The binder covers a patch of the tail protein where β-strands meet loops, with aromatic and aliphatic side chains bordered by polar and acidic ones. It is an 81-residue, three-helix minibinder that faces this surface mainly with helices 1 and 3.

Target sequence: MATYFEDLTKAFDTALVTFGTDNDIKVALENIDAPTSTDTPYLASYMLLSDTEQADLFWTEQRAGVYQVDINVGSALGSAPINRLADKLNVTFAAGNCFSRNEICAEVQSVSLGPLIVENGWAKRPLSINFIAFTARIR

Starting binder: SPAQLYRNIRNIINLHKRLGYLSEEQANELLELAAAREDVMEGKIAPGAEAERIMKRFKDKVEELSSEVMKKMEEHEKKRQ

This is the structural model for those sequences.
Amino acid sequence: MATYFEDLTKAFDTALVTFGTDNDIKVALENIDAPTSTDTPYLASYMLLSDTEQADLFWTEQRAGVYQVDINVGSALGSAPINRLADKLNVTFAAGNCFSRNEICAEVQSVSLGPLIVENGWAKRPLSINFIAFTARIR
Amino acid sequence: SPAQLYRNIRNIINLHKRLGYLSEEQANELLELAAAREDVMEGKIAPGAEAERIMKRFKDKVEELSSEVMKKMEEHEKKRQ
């Protein structure tokens, strides 16, 4: 599959961009064009992948991964805005939800909220969305 | 976990249906057999001949459809080349 990583990433990125539009928050996919002013809260995305495994059914390949969403706000605002956004993201990316693109189907397994990190005027909490992706591919 | 395996099976069947490698009828039959398989795994059907028949029916149907699914997947990959 010539577009596997692009399709898998876009399956999640589309949902995050829609979330950003619906909640009036800036989304910096792969941290590209992230705001420099702490007055502008934003979400940054990252994709972390494991090795591919062969599933037992119909030559399906499966792959575990983490779609990480870092929730960034100015540190003076405290953790409440972060936690409120995390609660909303937990609905959008709830365990059991599926995200599909082309020959890929990914199902969210779990969502975990990481520790508060305060650095350079920013307060950040990483939200880890653990998933399993399936693709119907022989080659 | 057993519950995760059942979800994986359903996701794989639906994926192959969406891509055209399984007909709607074939996918629906497999989903029914997968649900019966899950009833055995959850203990809703006592161990014995009935449970063994249900587990075998799912496995046998997967094996029966495998050649056709592989052929369709190979044809799809050729069109992409």

All structures and binding effects here are computed; none has been measured at the bench. Each trial modifies the incumbent, the best design so far.

## Trial 1: M70K

Binder M70, on helix 3, lies against target W59 and I138. Introduce M70K and you get a predicted improvement in binding, so the substitution is carried forward. Lysine keeps only the W59 contact. The contacts don't explain the gain, though a charged tip may suit the solvent better.

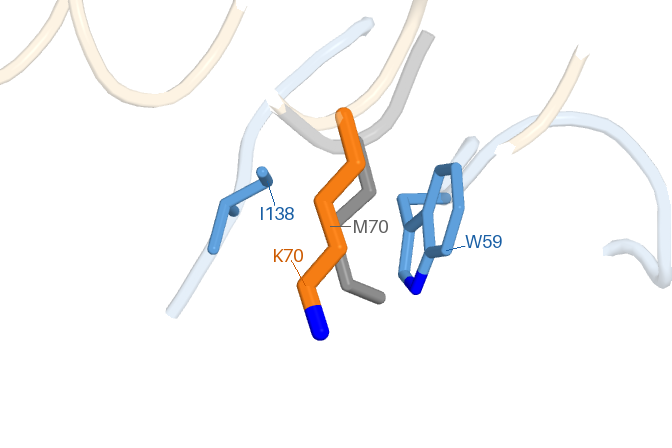
M70K beside target W59 and I138, with the old side chain gray, the new one orange and target residues blue. These views use one predicted model apiece and draw its polar contacts as dashes; a bond that most other predictions lack is treated as absent in the text.

## Trial 2: L15D

On helix 1, binder L15 rests on target C105, F134, T135 and A136. The L15D variant brings a large loss in predicted affinity and is dropped. No reliable binding geometry emerges, probably because burying a carboxylate on this largely nonpolar patch is costly.

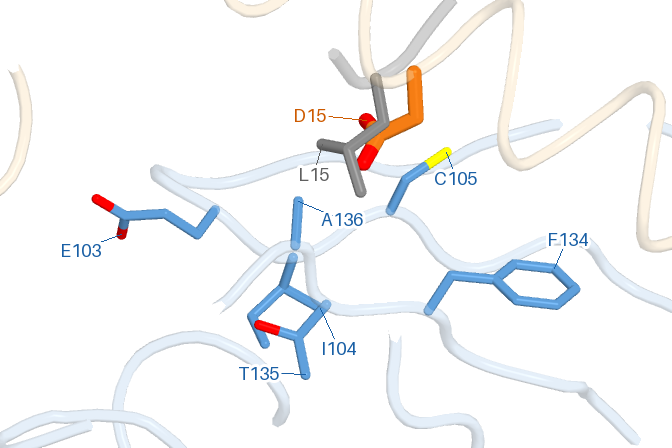
L15D with target E103 to C105 and F134 to A136.

## Trial 3: H16N and M73Y

Binder H16, on helix 1, touches target F58 and A136 and hydrogen-bonds to the F58 backbone. Binder M73, on helix 3, meets target W59 and A136 to I138. With both substitutions, predicted binding falls steeply, and the incumbent stands. Asparagine still touches F58 but bonds to target T60 instead, while tyrosine keeps only A136. Poorer packing is a plausible cause, but neither change can be singled out.

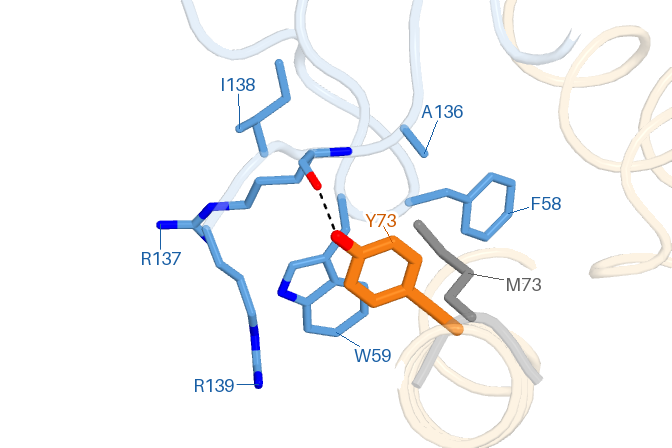
M73Y with target F58, W59 and A136 to R139.

## Trial 4: V69S

Binder V69, on helix 3, sits against target F58 and W59. Taken alone, V69S is predicted to bind less tightly than the incumbent, and it is set aside. Serine makes no lasting contact, and binder H16 trades its backbone bond for one to target T60. A small hydroxyl side chain presumably covers these rings poorly.

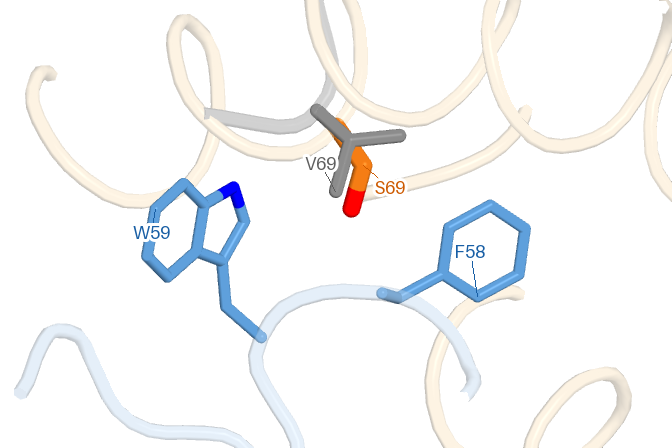
V69S with target F58 and W59.

## Trial 5: N8R

Binder N8, on helix 1, lies over target F134. With N8R in place, modelled affinity worsens, so asparagine stays. Arginine retains F134 and hydrogen-bonds to target Q109, but binder Q4 loses its own bond there. The longer side chain seems merely to displace a neighbor's interaction.

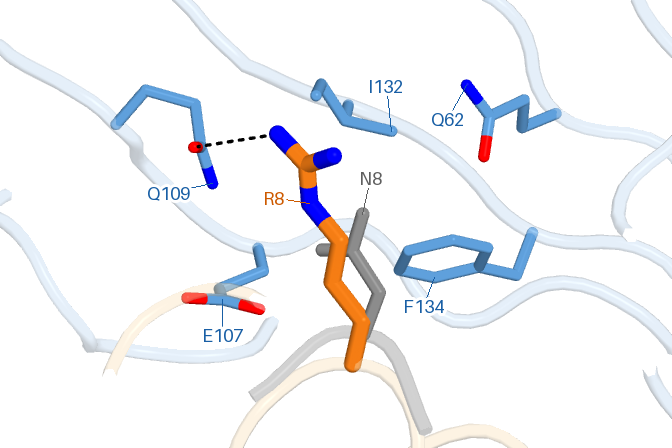
N8R with target Q62, E107, Q109, I132 and F134.

## Trial 6: K70V

Binder K70 leans on target W59. Put valine there and you get a decline in predicted binding, so lysine remains. Valine only grazes target W59 and I138, and binder R7, H16 and V62 lose interactions too. Its β-branched shape may sit awkwardly in this helix.

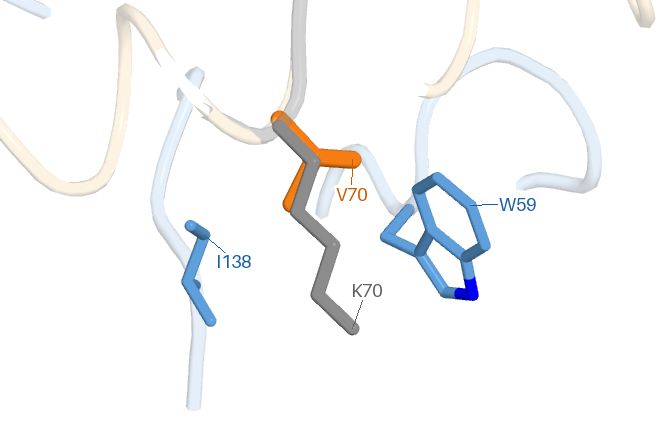
K70V with target W59 and I138.

## Trial 7: Y21T

Binder Y21 reaches from a loop to target A136. The Y21T variant shows a predicted affinity loss and is not kept. Threonine has no stable partner, probably because it is too short. Binder H16 switches its bond to target T60, and binder R80 gains one to target T3.

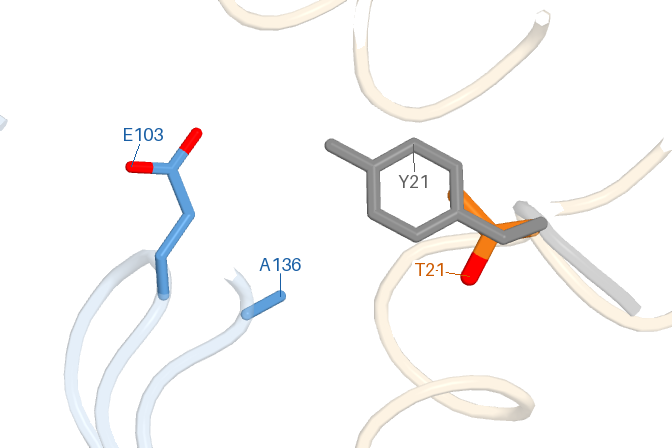
Y21T with target E103 and A136.

## Trial 8: H16Y

Binder H16 contacts target F58 and A136 and bonds to the F58 backbone. With H16Y, computed binding goes up, making this the incumbent. Tyrosine preserves both packing contacts and bonds instead to target T60 and the W59 backbone. Its longer reach likely anchors this region better, even though binder L15 and L65 give up some packing.

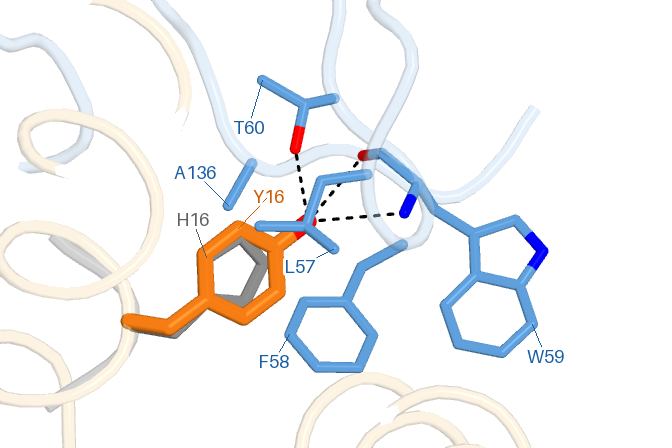
H16Y with target L57 to T60 and A136.

## Trial 9: I13V and K70A

Binder I13, on helix 1, brushes target L57, while binder K70 rests on target W59. Taken together, these substitutions are expected to leave binding about as tight as the incumbent's, and neither is adopted. Valine still brushes L57 and alanine still meets W59, suggesting that lysine's charge is dispensable in this pairing.

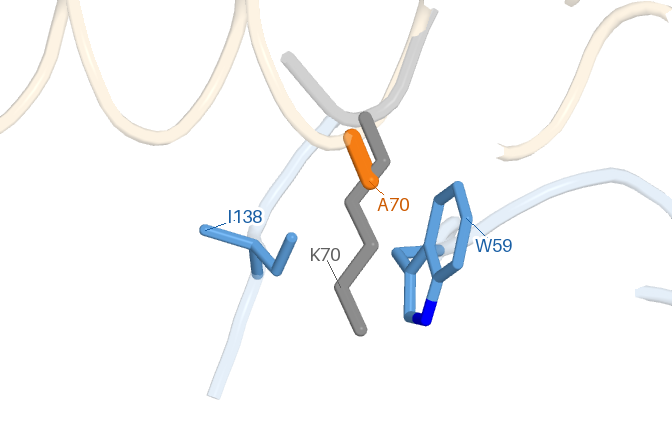
K70A with target W59 and I138.

## Trial 10: Y16R and R80M

Binder Y16 engages target F58, W59, T60 and A136, and binder R80, at the end of helix 3, forms a salt bridge with target E103. With both replaced, modelled affinity worsens greatly, and the pair is discarded. Arginine bonds to the F58 and A136 backbones, while methionine finds no steady partner. The binder shifts, moving its I12 from target L57 and T60 onto F58. Losing either the ring or the salt bridge could be responsible.

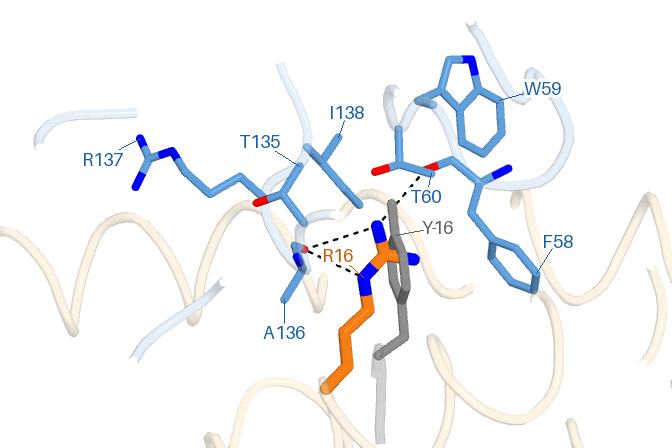
Y16R with target F58 to T60 and T135 to I138.

## Trial 11: Y21F

Binder Y21 lies against target A136. Introduce Y21F and you get essentially no shift in predicted binding, so tyrosine stays. Phenylalanine makes the same contact, which suggests that the hydroxyl contributes little.

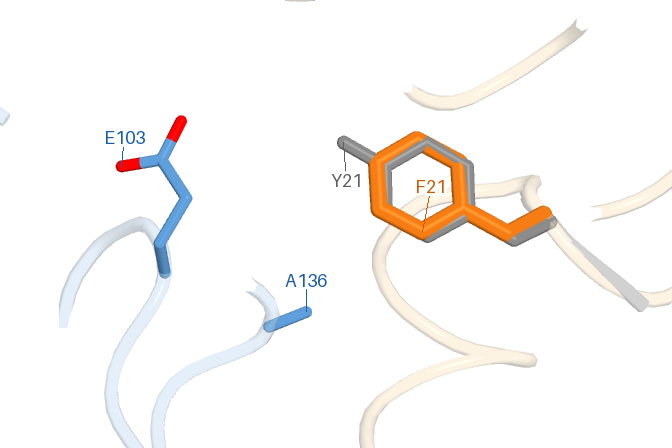
Y21F with target E103 and A136.

## Trial 12: S66A

Binder S66, on helix 3, touches target W59. The S66A variant comes out near parity in predicted affinity, leaving the incumbent in place. Alanine only skims target F58 and W59, so serine's contact is probably a minor one.

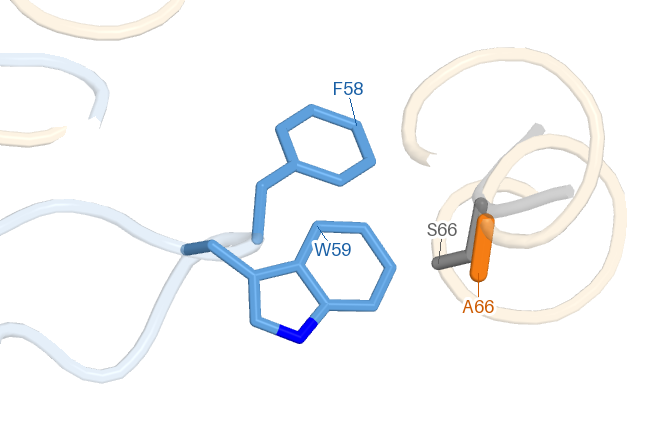
S66A with target F58 and W59.

## Trial 13: L5H and I9T

Early in helix 1, binder L5 has no persistent target contact and binder I9 just reaches target L57. With L5H and I9T, predicted binding rises, and both are carried forward. Histidine hydrogen-bonds to target D56, threonine still grazes L57, and binder S66 slips off target W59. The new bond may help, as may less exposed nonpolar surface, but the substitutions are not tested separately.

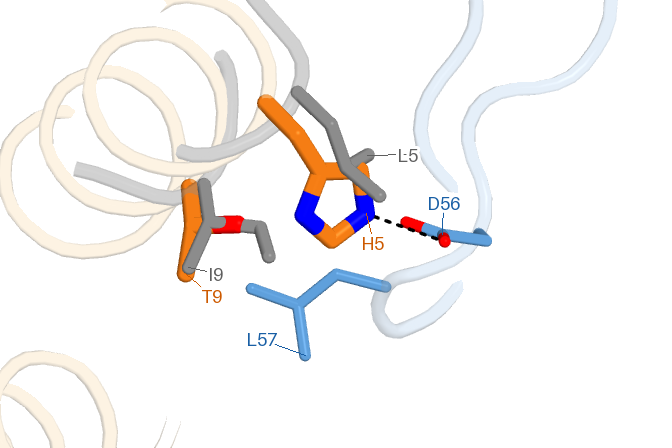
L5H and I9T with target D56 and L57.

## Trial 14: N8L

Binder N8 sits on target F134. On its own, N8L is predicted to bind far less tightly than the incumbent, and it is dropped. Leucine touches both target I132 and F134, while binder L15 loses target C105 and other contacts form elsewhere. These changes hardly explain so large a fall, but alongside N8R it suggests a preference for a compact polar residue.

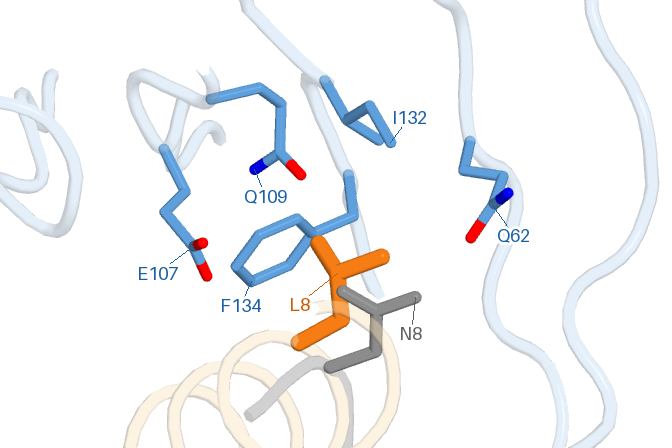
N8L with target Q62, E107, Q109, I132 and F134.

## Trial 15: Y21L

Binder Y21 covers target A136. With leucine there, computed affinity worsens, so tyrosine is retained. Leucine scarcely reaches A136. Given the threonine and phenylalanine results, the position appears to need an aromatic ring's reach and shape.

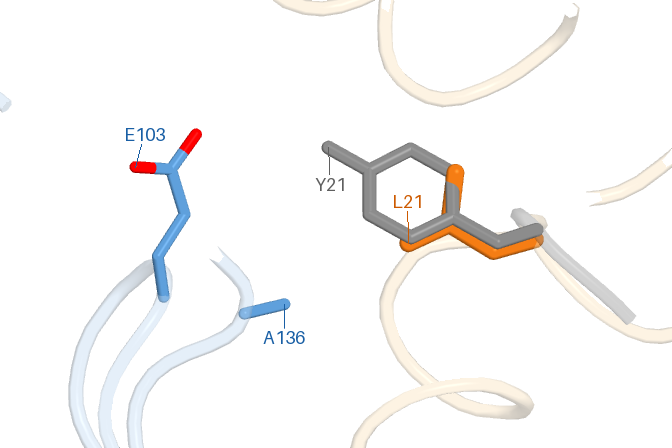
Y21L with target E103 and A136.

## Trial 16: D39L

Binder D39, on helix 2, has no regular contact with the target. Introduce D39L and you get no appreciable shift in predicted binding, so the incumbent stands. Leucine finds no partner either, presumably because the site lies outside the interface.

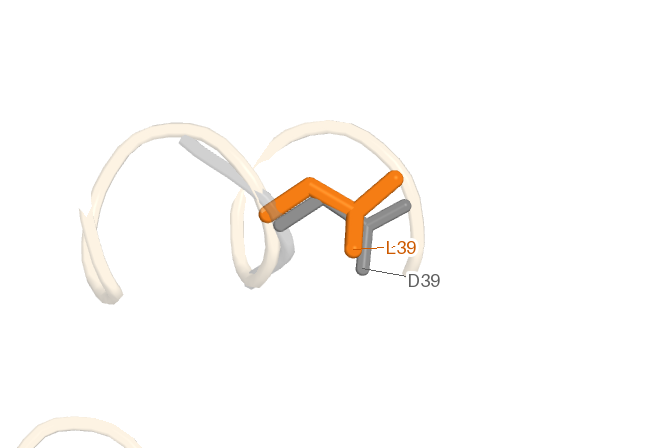
D39L, with no target residue near enough to draw.

## The resulting design

The best design is that of trial 13, carrying L5H, I9T, H16Y and M70K. It is predicted to bind far better than the starting design, with a confidently modelled interface.

Final binder: SPAQHYRNTRNIINLYKRLGYLSEEQANELLELAAAREDVMEGKIAPGAEAERIMKRFKDKVEELSSEVKKKMEEHEKKRQ

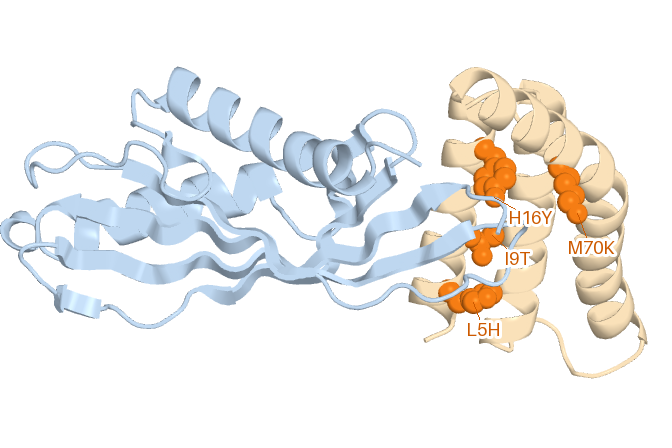
The final complex, with the target pale blue, the binder pale orange and side chains that differ from the start as orange spheres.

The predictions favor a nonpolar center: binder I12 and L15 over target F134 and its neighbors, and binder V62, V69 and M73 around target L57, F58 and W59. At binder position 16 they favor tyrosine, which both packs and hydrogen-bonds, and at 21 an aromatic ring against target A136. Binder position 70 does better with lysine than with methionine or valine, though alanine appears tolerated.

Around that center, the favored design keeps a polar rim, with binder Q4 meeting target Q109, binder R7 and N11 meeting target E107, and binder H76 and R80 meeting target E103. Binder H5, which reaches target D56, is favored in combination with T9. The predictions argue against an acid at binder position 15, serine at 69, losing the ring at 21, and replacing N8 with arginine or leucine, even though both reach more of the target.